Designing a nanobody against a Sphingomonas DUF982 protein

The target is a DUF982 domain-containing protein from Sphingomonas, and the sequence here may be just one domain of it. The site combines a helical surface, carrying both acidic and hydrophobic side chains, with neighbouring loops and the N-terminal segment.

Target sequence: MYHYLDRTTSSLDLGGRFIVWATRGWVQAVGRRHCPCNALIEGFTRWNAAEALQPFSMAMAILHCEAREPLYFRAPGHSRVSDDEALMLDLFEQAPRRPQAEMREMLGMIVPPESAPALQIAIETAAAAFEAIGLSPSAQQ

Starting nanobody (VHH): EVQLVESGGGLVQTGDSLRLSCAASGSIYRIYYMAWFRQAPGKQRELVARVYLFFEPDYADFAKVRFTISRDTAKQTVYLQMSSLRPEDTAVYYCAVYKRGKLYWGQGTQVTVSS

Backbone model:
Amino acid sequence: MYHYLDRTTSSLDLGGRFIVWATRGWVQAVGRRHCPCNALIEGFTRWNAAEALQPFSMAMAILHCEAREPLYFRAPGHSRVSDDEALMLDLFEQAPRRPQAEMREMLGMIVPPESAPALQIAIETAAAAFEAIGLSPSAQQ
Amino acid sequence: EVQLVESGGGLVQTGDSLRLSCAASGSIYRIYYMAWFRQAPGKQRELVARVYLFFEPDYADFAKVRFTISRDTAKQTVYLQMSSLRPEDTAVYYCAVYKRGKLYWGQGTQVTVSS
């Protein structure tokens, strides 16, 4: 299978499961009016991913506040990947592999042009940190 | 609500090339993939090719060599370049887009390849 659409979370590799967990946890924390970095730091530290937390949280903040259309993420523990969770997995898998100009163009489909540069830096920084510790997701299984 | 308009179909001879276009309008952000399907008389609709937002295109086996799918992200338009056309390629070609769990369809454009 070469895409994330309508996957079960249990079918994802380690990086995929971590990123879905982090995305859902971020949104849950904001919905509860809690600091998402505080809510996530224990899990990021346990997985040796502390350096990814700040750029990941910045990417989530930009997406949450600036997306052209609202993103839908499932509740923590939900057994299936939403389309927008699949989008997150796509972004983190592809960021280390794609030329920056292609990433910028694709991010313009998600956020307005004025938001795309900051989002790109945040995603690329978080993706590099995930890759360095073996948490980069892959759709091939 | 996504609306799709196909164009570029017509009558051509064996060996000719043809380029199909499909423009998406309406709620066009975060279209996960755009695709071409075709339906020949008496047959089921079948995938020709699809292009994802981030992944390499998929092609049906019959299309891998002779057809190329591409998209213009700024115009939200998908193209199908068809080369070395054969009578077996005669069909109605449908544009489709996948967005938020739903597949949206165009009305189709007729391609007829004569001997």

Numbering runs sequentially along each chain, with no antibody scheme. All structures and outcomes here come from computer prediction, and none is measured in an assay. Each step modifies the parent sequence, meaning the best design so far.

Step 1. With Tyr29 changed to Phe in CDR1, the binder is predicted to interact far more weakly than the parent sequence. Tyr29 hydrogen-bonds to target Arg68 and rests against Arg68, Glu69 and Met109. Phe lacks only the hydroxyl, yet the complex can no longer be placed reliably. A plain phenyl ring may be a poor match for this partly charged patch.

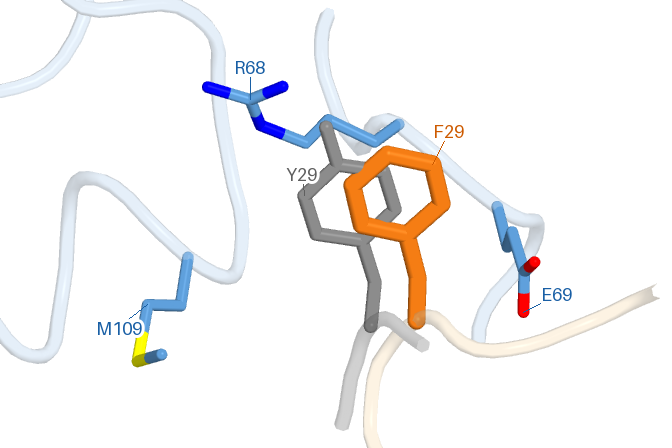
Tyr29 to Phe beside target Arg68, Glu69 and Met109, with the old side chain gray, the new one orange and target residues blue. In every panel, a dashed line is a polar contact in that particular model; only those that persist from model to model count as bonds in the text.

Step 2. In comparison to the parent sequence, the binder carrying Tyr98 to Lys in CDR3 shows a gain in predicted affinity. The tyrosine lies against target Leu5 and Asp83, whereas lysine forms a salt bridge with Asp6. A positive charge plausibly suits these acidic surroundings better. Binder Tyr32 also trades Leu5 for Asp83, Asp84 and Leu87 on the target helix. Lys98 is carried forward.

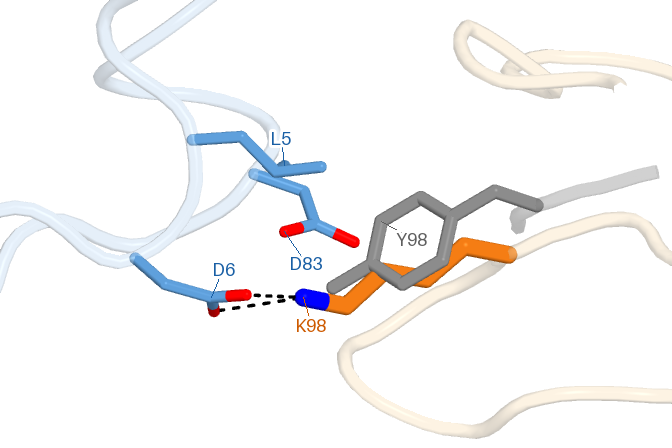
Tyr98 to Lys with target Leu5, Asp6 and Asp83.

Step 3. Asp58 to Gln, in CDR2, computes as positive for binding against the parent sequence. Aspartate contacts target Met1, while glutamine only grazes Tyr2, so direct contact explains little. Removing a negative charge near an acidic site may help. Elsewhere, binder Tyr52 gains a hydrogen bond to target Asp90, and binder Tyr29 loses its bond to Arg68, which is evidently dispensable here. Gln58 stays.

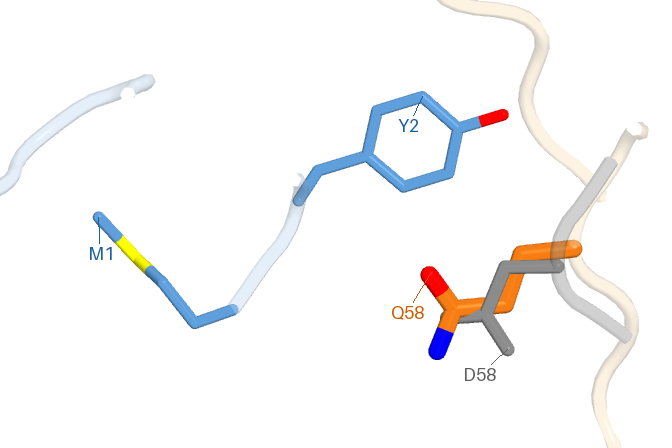
Asp58 to Gln near target Met1 and Tyr2.

Step 4. Relative to the parent sequence, Tyr29 to Trp together with Arg30 to Asn makes the predicted interaction stronger. The larger ring keeps target Arg68 and Glu69 and reaches Met109. Asn30 gives up arginine's salt bridges to target Glu69 and Asp84, and hydrogen-bonds to the Glu69 backbone instead of that of Pro70. Binder Tyr52 also switches from Asp90 to the Leu5 backbone. Better fit may outweigh the lost charge pairing, though neither change can be credited alone. Both are kept.

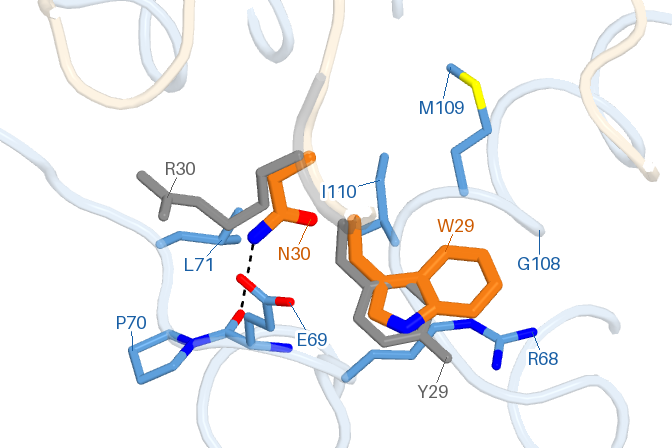
Tyr29 to Trp and Arg30 to Asn with target Arg68 to Leu71 and Gly108 to Ile110.

Step 5. Carrying Ile28 to Leu and Phe55 to Thr, the binder forms a much weaker modelled interaction than the parent sequence. Ile28 in CDR1 just brushes target Glu69, and leucine makes no lasting contact. Phe55 in CDR2 covers target His3, Tyr4 and Ala139, while the small, polar threonine only skims Tyr2. Lost hydrophobic packing could contribute, but the two effects cannot be separated.

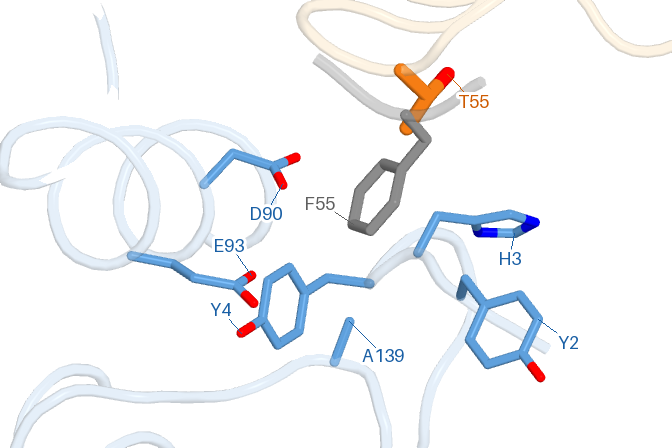
Phe55 to Thr with target Tyr2, His3, Tyr4, Asp90, Glu93 and Ala139.

Step 6. With Tyr32 to Ile in CDR1, the binder shows a large loss of predicted affinity compared with the parent sequence. Tyr32 sits against target Asp83, Asp84, Leu87 and Ile110 and hydrogen-bonds to Asp84. With isoleucine, no dependable binding arrangement emerges. This mixed surface probably needs both the ring's reach and its polar tip.

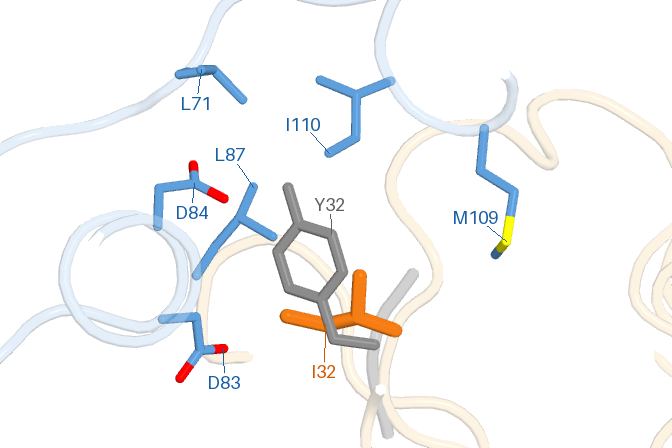
Tyr32 to Ile with target Leu71, Asp83, Asp84, Leu87, Met109 and Ile110.

Step 7. Leu53 to Tyr, in CDR2, computes as strongly negative for binding against the parent sequence. Leucine nestles against target Ala86, Leu87 and Asp90. With tyrosine the nanobody docks differently, putting the ring on Leu87, Met109 and Ile110. The original spot may be too tight for it.

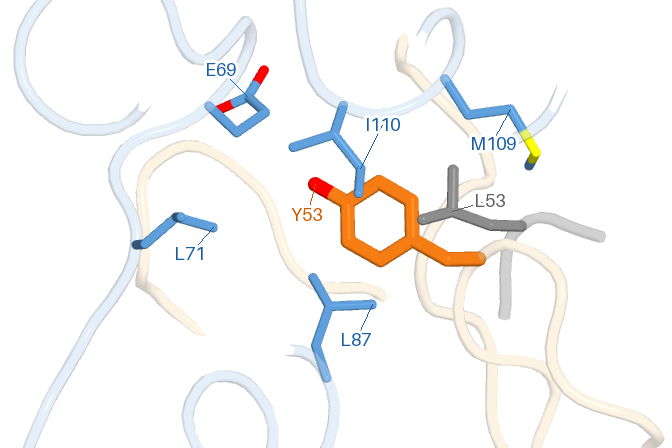
Leu53 to Tyr, with the old binder laid onto the new pose, near target Glu69, Leu71, Leu87, Met109 and Ile110.

Step 8. Relative to the parent sequence, Leu53 to Tyr plus Phe55 to Tyr makes the expected interaction far weaker. The original residues contact the target helix around Leu87 and the His3, Tyr4 and Ala139 patch respectively, but the variant has no trustworthy pose. Tyr53 is already damaging alone, so this says little about Tyr55.

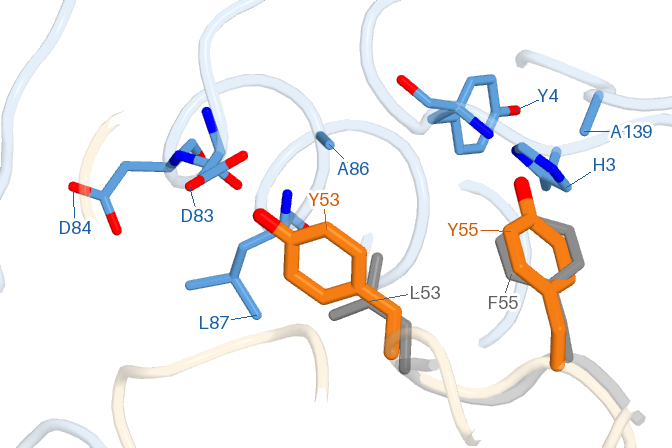
Leu53 to Tyr and Phe55 to Tyr, laid onto the earlier design's pose, with target His3, Tyr4, Ala86, Leu87 and Ala139.

Step 9. Carrying Tyr52 to His and Gly101 to Ala, the binder is predicted to hold the target far more weakly than the parent sequence does. Tyr52 in CDR2 lies along target His3, Tyr4 and Leu5 and bonds to the Leu5 backbone. The shorter histidine touches Tyr2 and Leu5 without that bond. Ala101 in CDR3 preserves glycine's backbone hydrogen bond to target Asp83. That points toward position 52, although the added methyl could also strain CDR3.

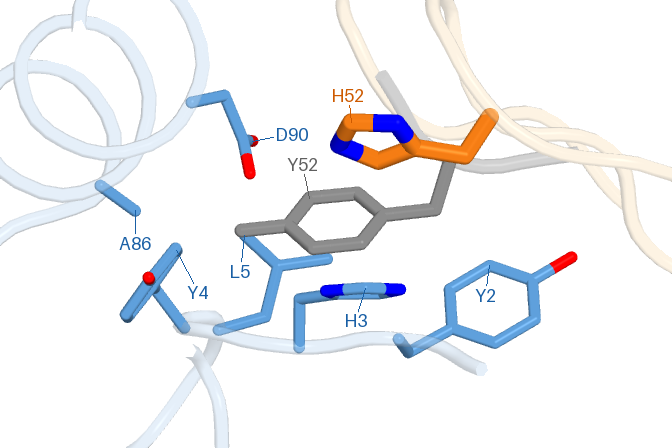
Tyr52 to His with target Tyr2 to Leu5, Ala86 and Asp90.

Step 10. In comparison to the parent sequence, the binder with Phe55 to Ile shows essentially no change in predicted affinity. Isoleucine keeps target His3 but loses Tyr4 and Ala139, while binder Phe54 picks up Leu91. An aromatic ring therefore seems optional at 55, and a sizeable hydrophobe may suffice. The parent retains Phe55.

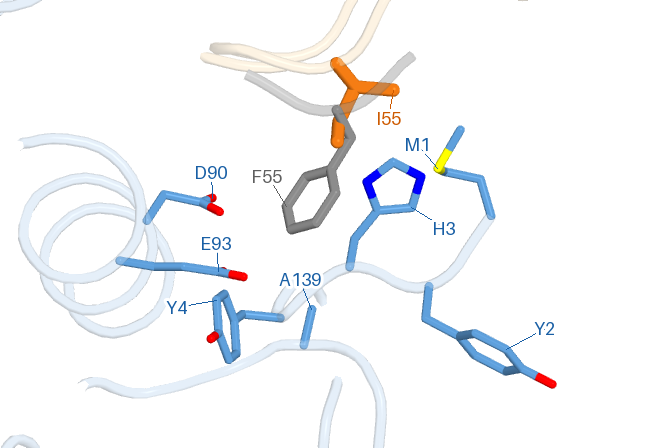
Phe55 to Ile with target Met1 to Tyr4, Asp90, Glu93 and Ala139.

Step 11. Tyr32 to His computes as negative for binding against the parent sequence. Tyrosine's packing and its hydrogen bond to target Asp84 disappear, and histidine finds no consistent partner. The drop is milder than with isoleucine, but a smaller polar ring apparently cannot span the same gap.

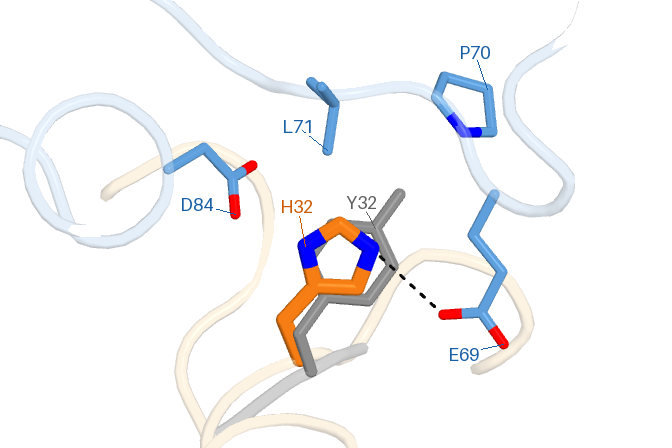
Tyr32 to His, with the old binder laid onto the new pose, near target Glu69, Pro70, Leu71 and Asp84.

Step 12. Relative to the parent sequence, Ile28 to His makes the modelled interaction much weaker. Isoleucine hardly meets target Glu69 and histidine has no stable contact, yet the binder adopts a different pose. Contacts do not explain this. Ile28 may help shape CDR1, which would also make Leu28 a suspect in step 5.

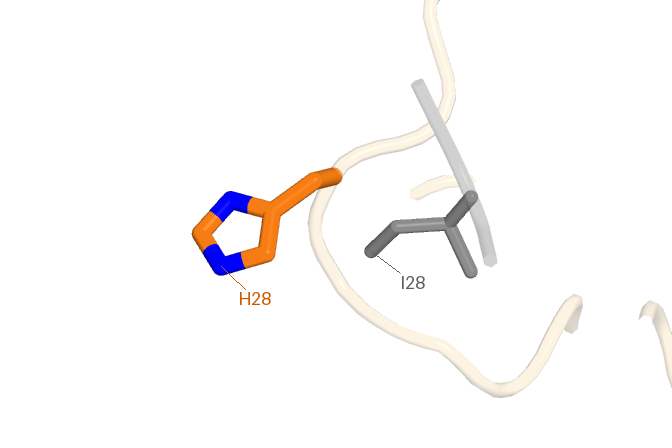
Ile28 to His, with the old binder laid onto the new pose and no target residue close enough to draw.

Step 13. Carrying Asn30 to Phe, the binder forms a far weaker predicted interaction than the parent sequence. The hydrogen bond to the target's Glu69 backbone gives way to packing on Glu69 and Ile110, and binder Tyr32 loses its packing on Asp83 and Asp84. Both Arg and Asn can bond to this loop's backbone, so a donor seems more useful here than hydrophobic bulk.

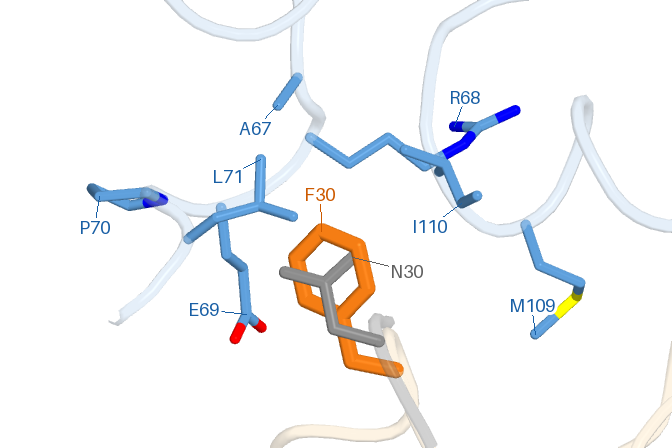
Asn30 to Phe with target Ala67 to Leu71, Met109 and Ile110.

Step 14. Compared with the parent sequence, the binder with Tyr52 to Phe and Leu53 to Tyr shows a steep loss of computed affinity. Phe52 drops the hydrogen bond to target Leu5, though its backbone bonds to Tyr2 and it gains packing on Met1, Asp83 and Leu87. Tyr53 leaves target Ala86 and Asp90 and bonds to Asp84. The pose shifts, and binder Ser27 and Asn30 lose their bonds to Glu69. Tyr53 could account for the loss, leaving Phe52's role unresolved.

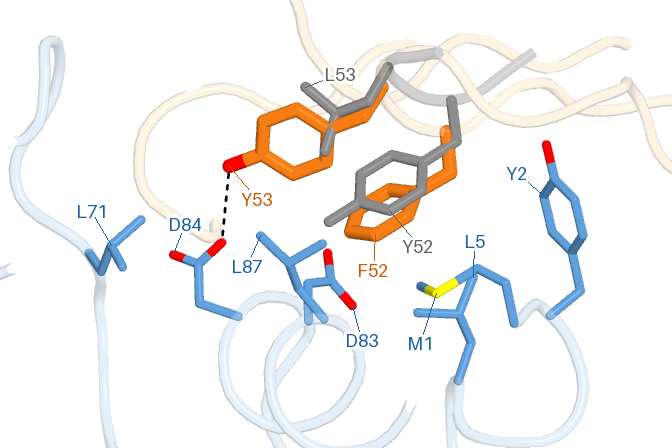
Tyr52 to Phe and Leu53 to Tyr, with the old binder laid onto the new pose, near target Met1, Tyr2, Leu5, Asp83, Asp84 and Leu87.

Step 15. Trp29 to Ser computes as strongly negative for binding against the parent sequence. Serine keeps target Glu69 but reaches neither Arg68 nor Met109, and binder Asn30 loses its hydrogen bond. Taken with step 1, this suggests that position 29 needs a large ring that includes a polar group.

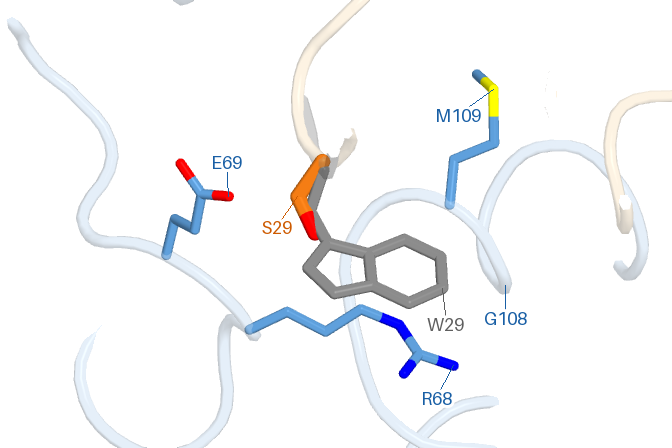
Trp29 to Ser with target Arg68, Glu69, Gly108 and Met109.

Step 16. Relative to the parent sequence, Ser27 to Phe in CDR1 makes the predicted interaction far weaker. Serine hydrogen-bonds to target Glu69, while phenylalanine merely leans on it. Swapping a carboxylate's polar partner for a nonpolar ring is a likely cost.

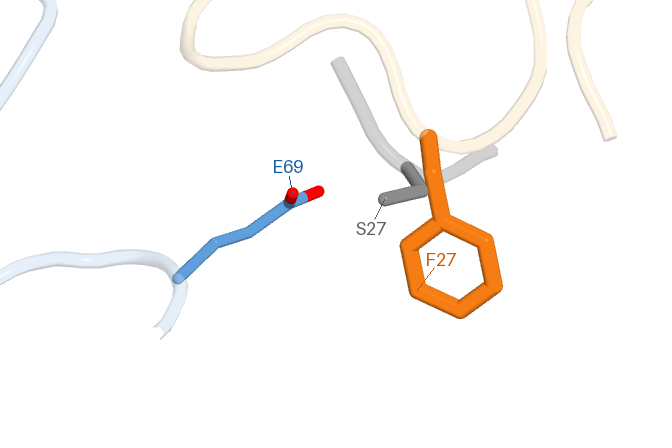
Ser27 to Phe beside target Glu69.

The best design overall comes from step 4 and carries Tyr29 to Trp, Arg30 to Asn, Asp58 to Gln and Tyr98 to Lys. Its interface is modelled with confidence, and it is predicted to bind far better than the starting nanobody.

Final sequence: EVQLVESGGGLVQTGDSLRLSCAASGSIWNIYYMAWFRQAPGKQRELVARVYLFFEPQYADFAKVRFTISRDTAKQTVYLQMSSLRPEDTAVYYCAVKKRGKLYWGQGTQVTVSS

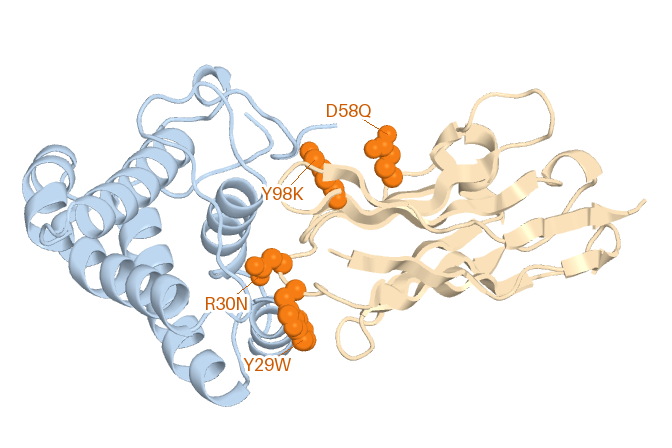
The final complex, with the target pale blue, the binder pale orange and side chains that differ from the start as orange spheres.

So what does this target want? Around its Arg68 and Glu69 loop, the predictions favor hydrogen-bond donors at binder positions 27 and 30, and a large ring with a polar group at 29, where Trp also covers target Met109. Along the helix they favor binder Tyr32, pairing with Asp84, and Leu53 against Ala86 and Leu87. At the target's N-terminal segment they favor Lys98 opposite Asp6, a hydrophobe such as Phe or Ile at 55, and neutral Gln over Asp at 58. Tyr52 looks worth keeping, although it is never changed alone.

Binder Phe54 reaches from target Asp90 to Met106, Lys99 forms a salt bridge with Glu69, and framework Thr73 contacts Glu105 and Met109, but these positions remain untested. The predictions argue against Phe at 27, 29 or 30, Ser at 29, Ile or His at 32, Tyr at 53, and His at 28, even though that last position scarcely contacts the target.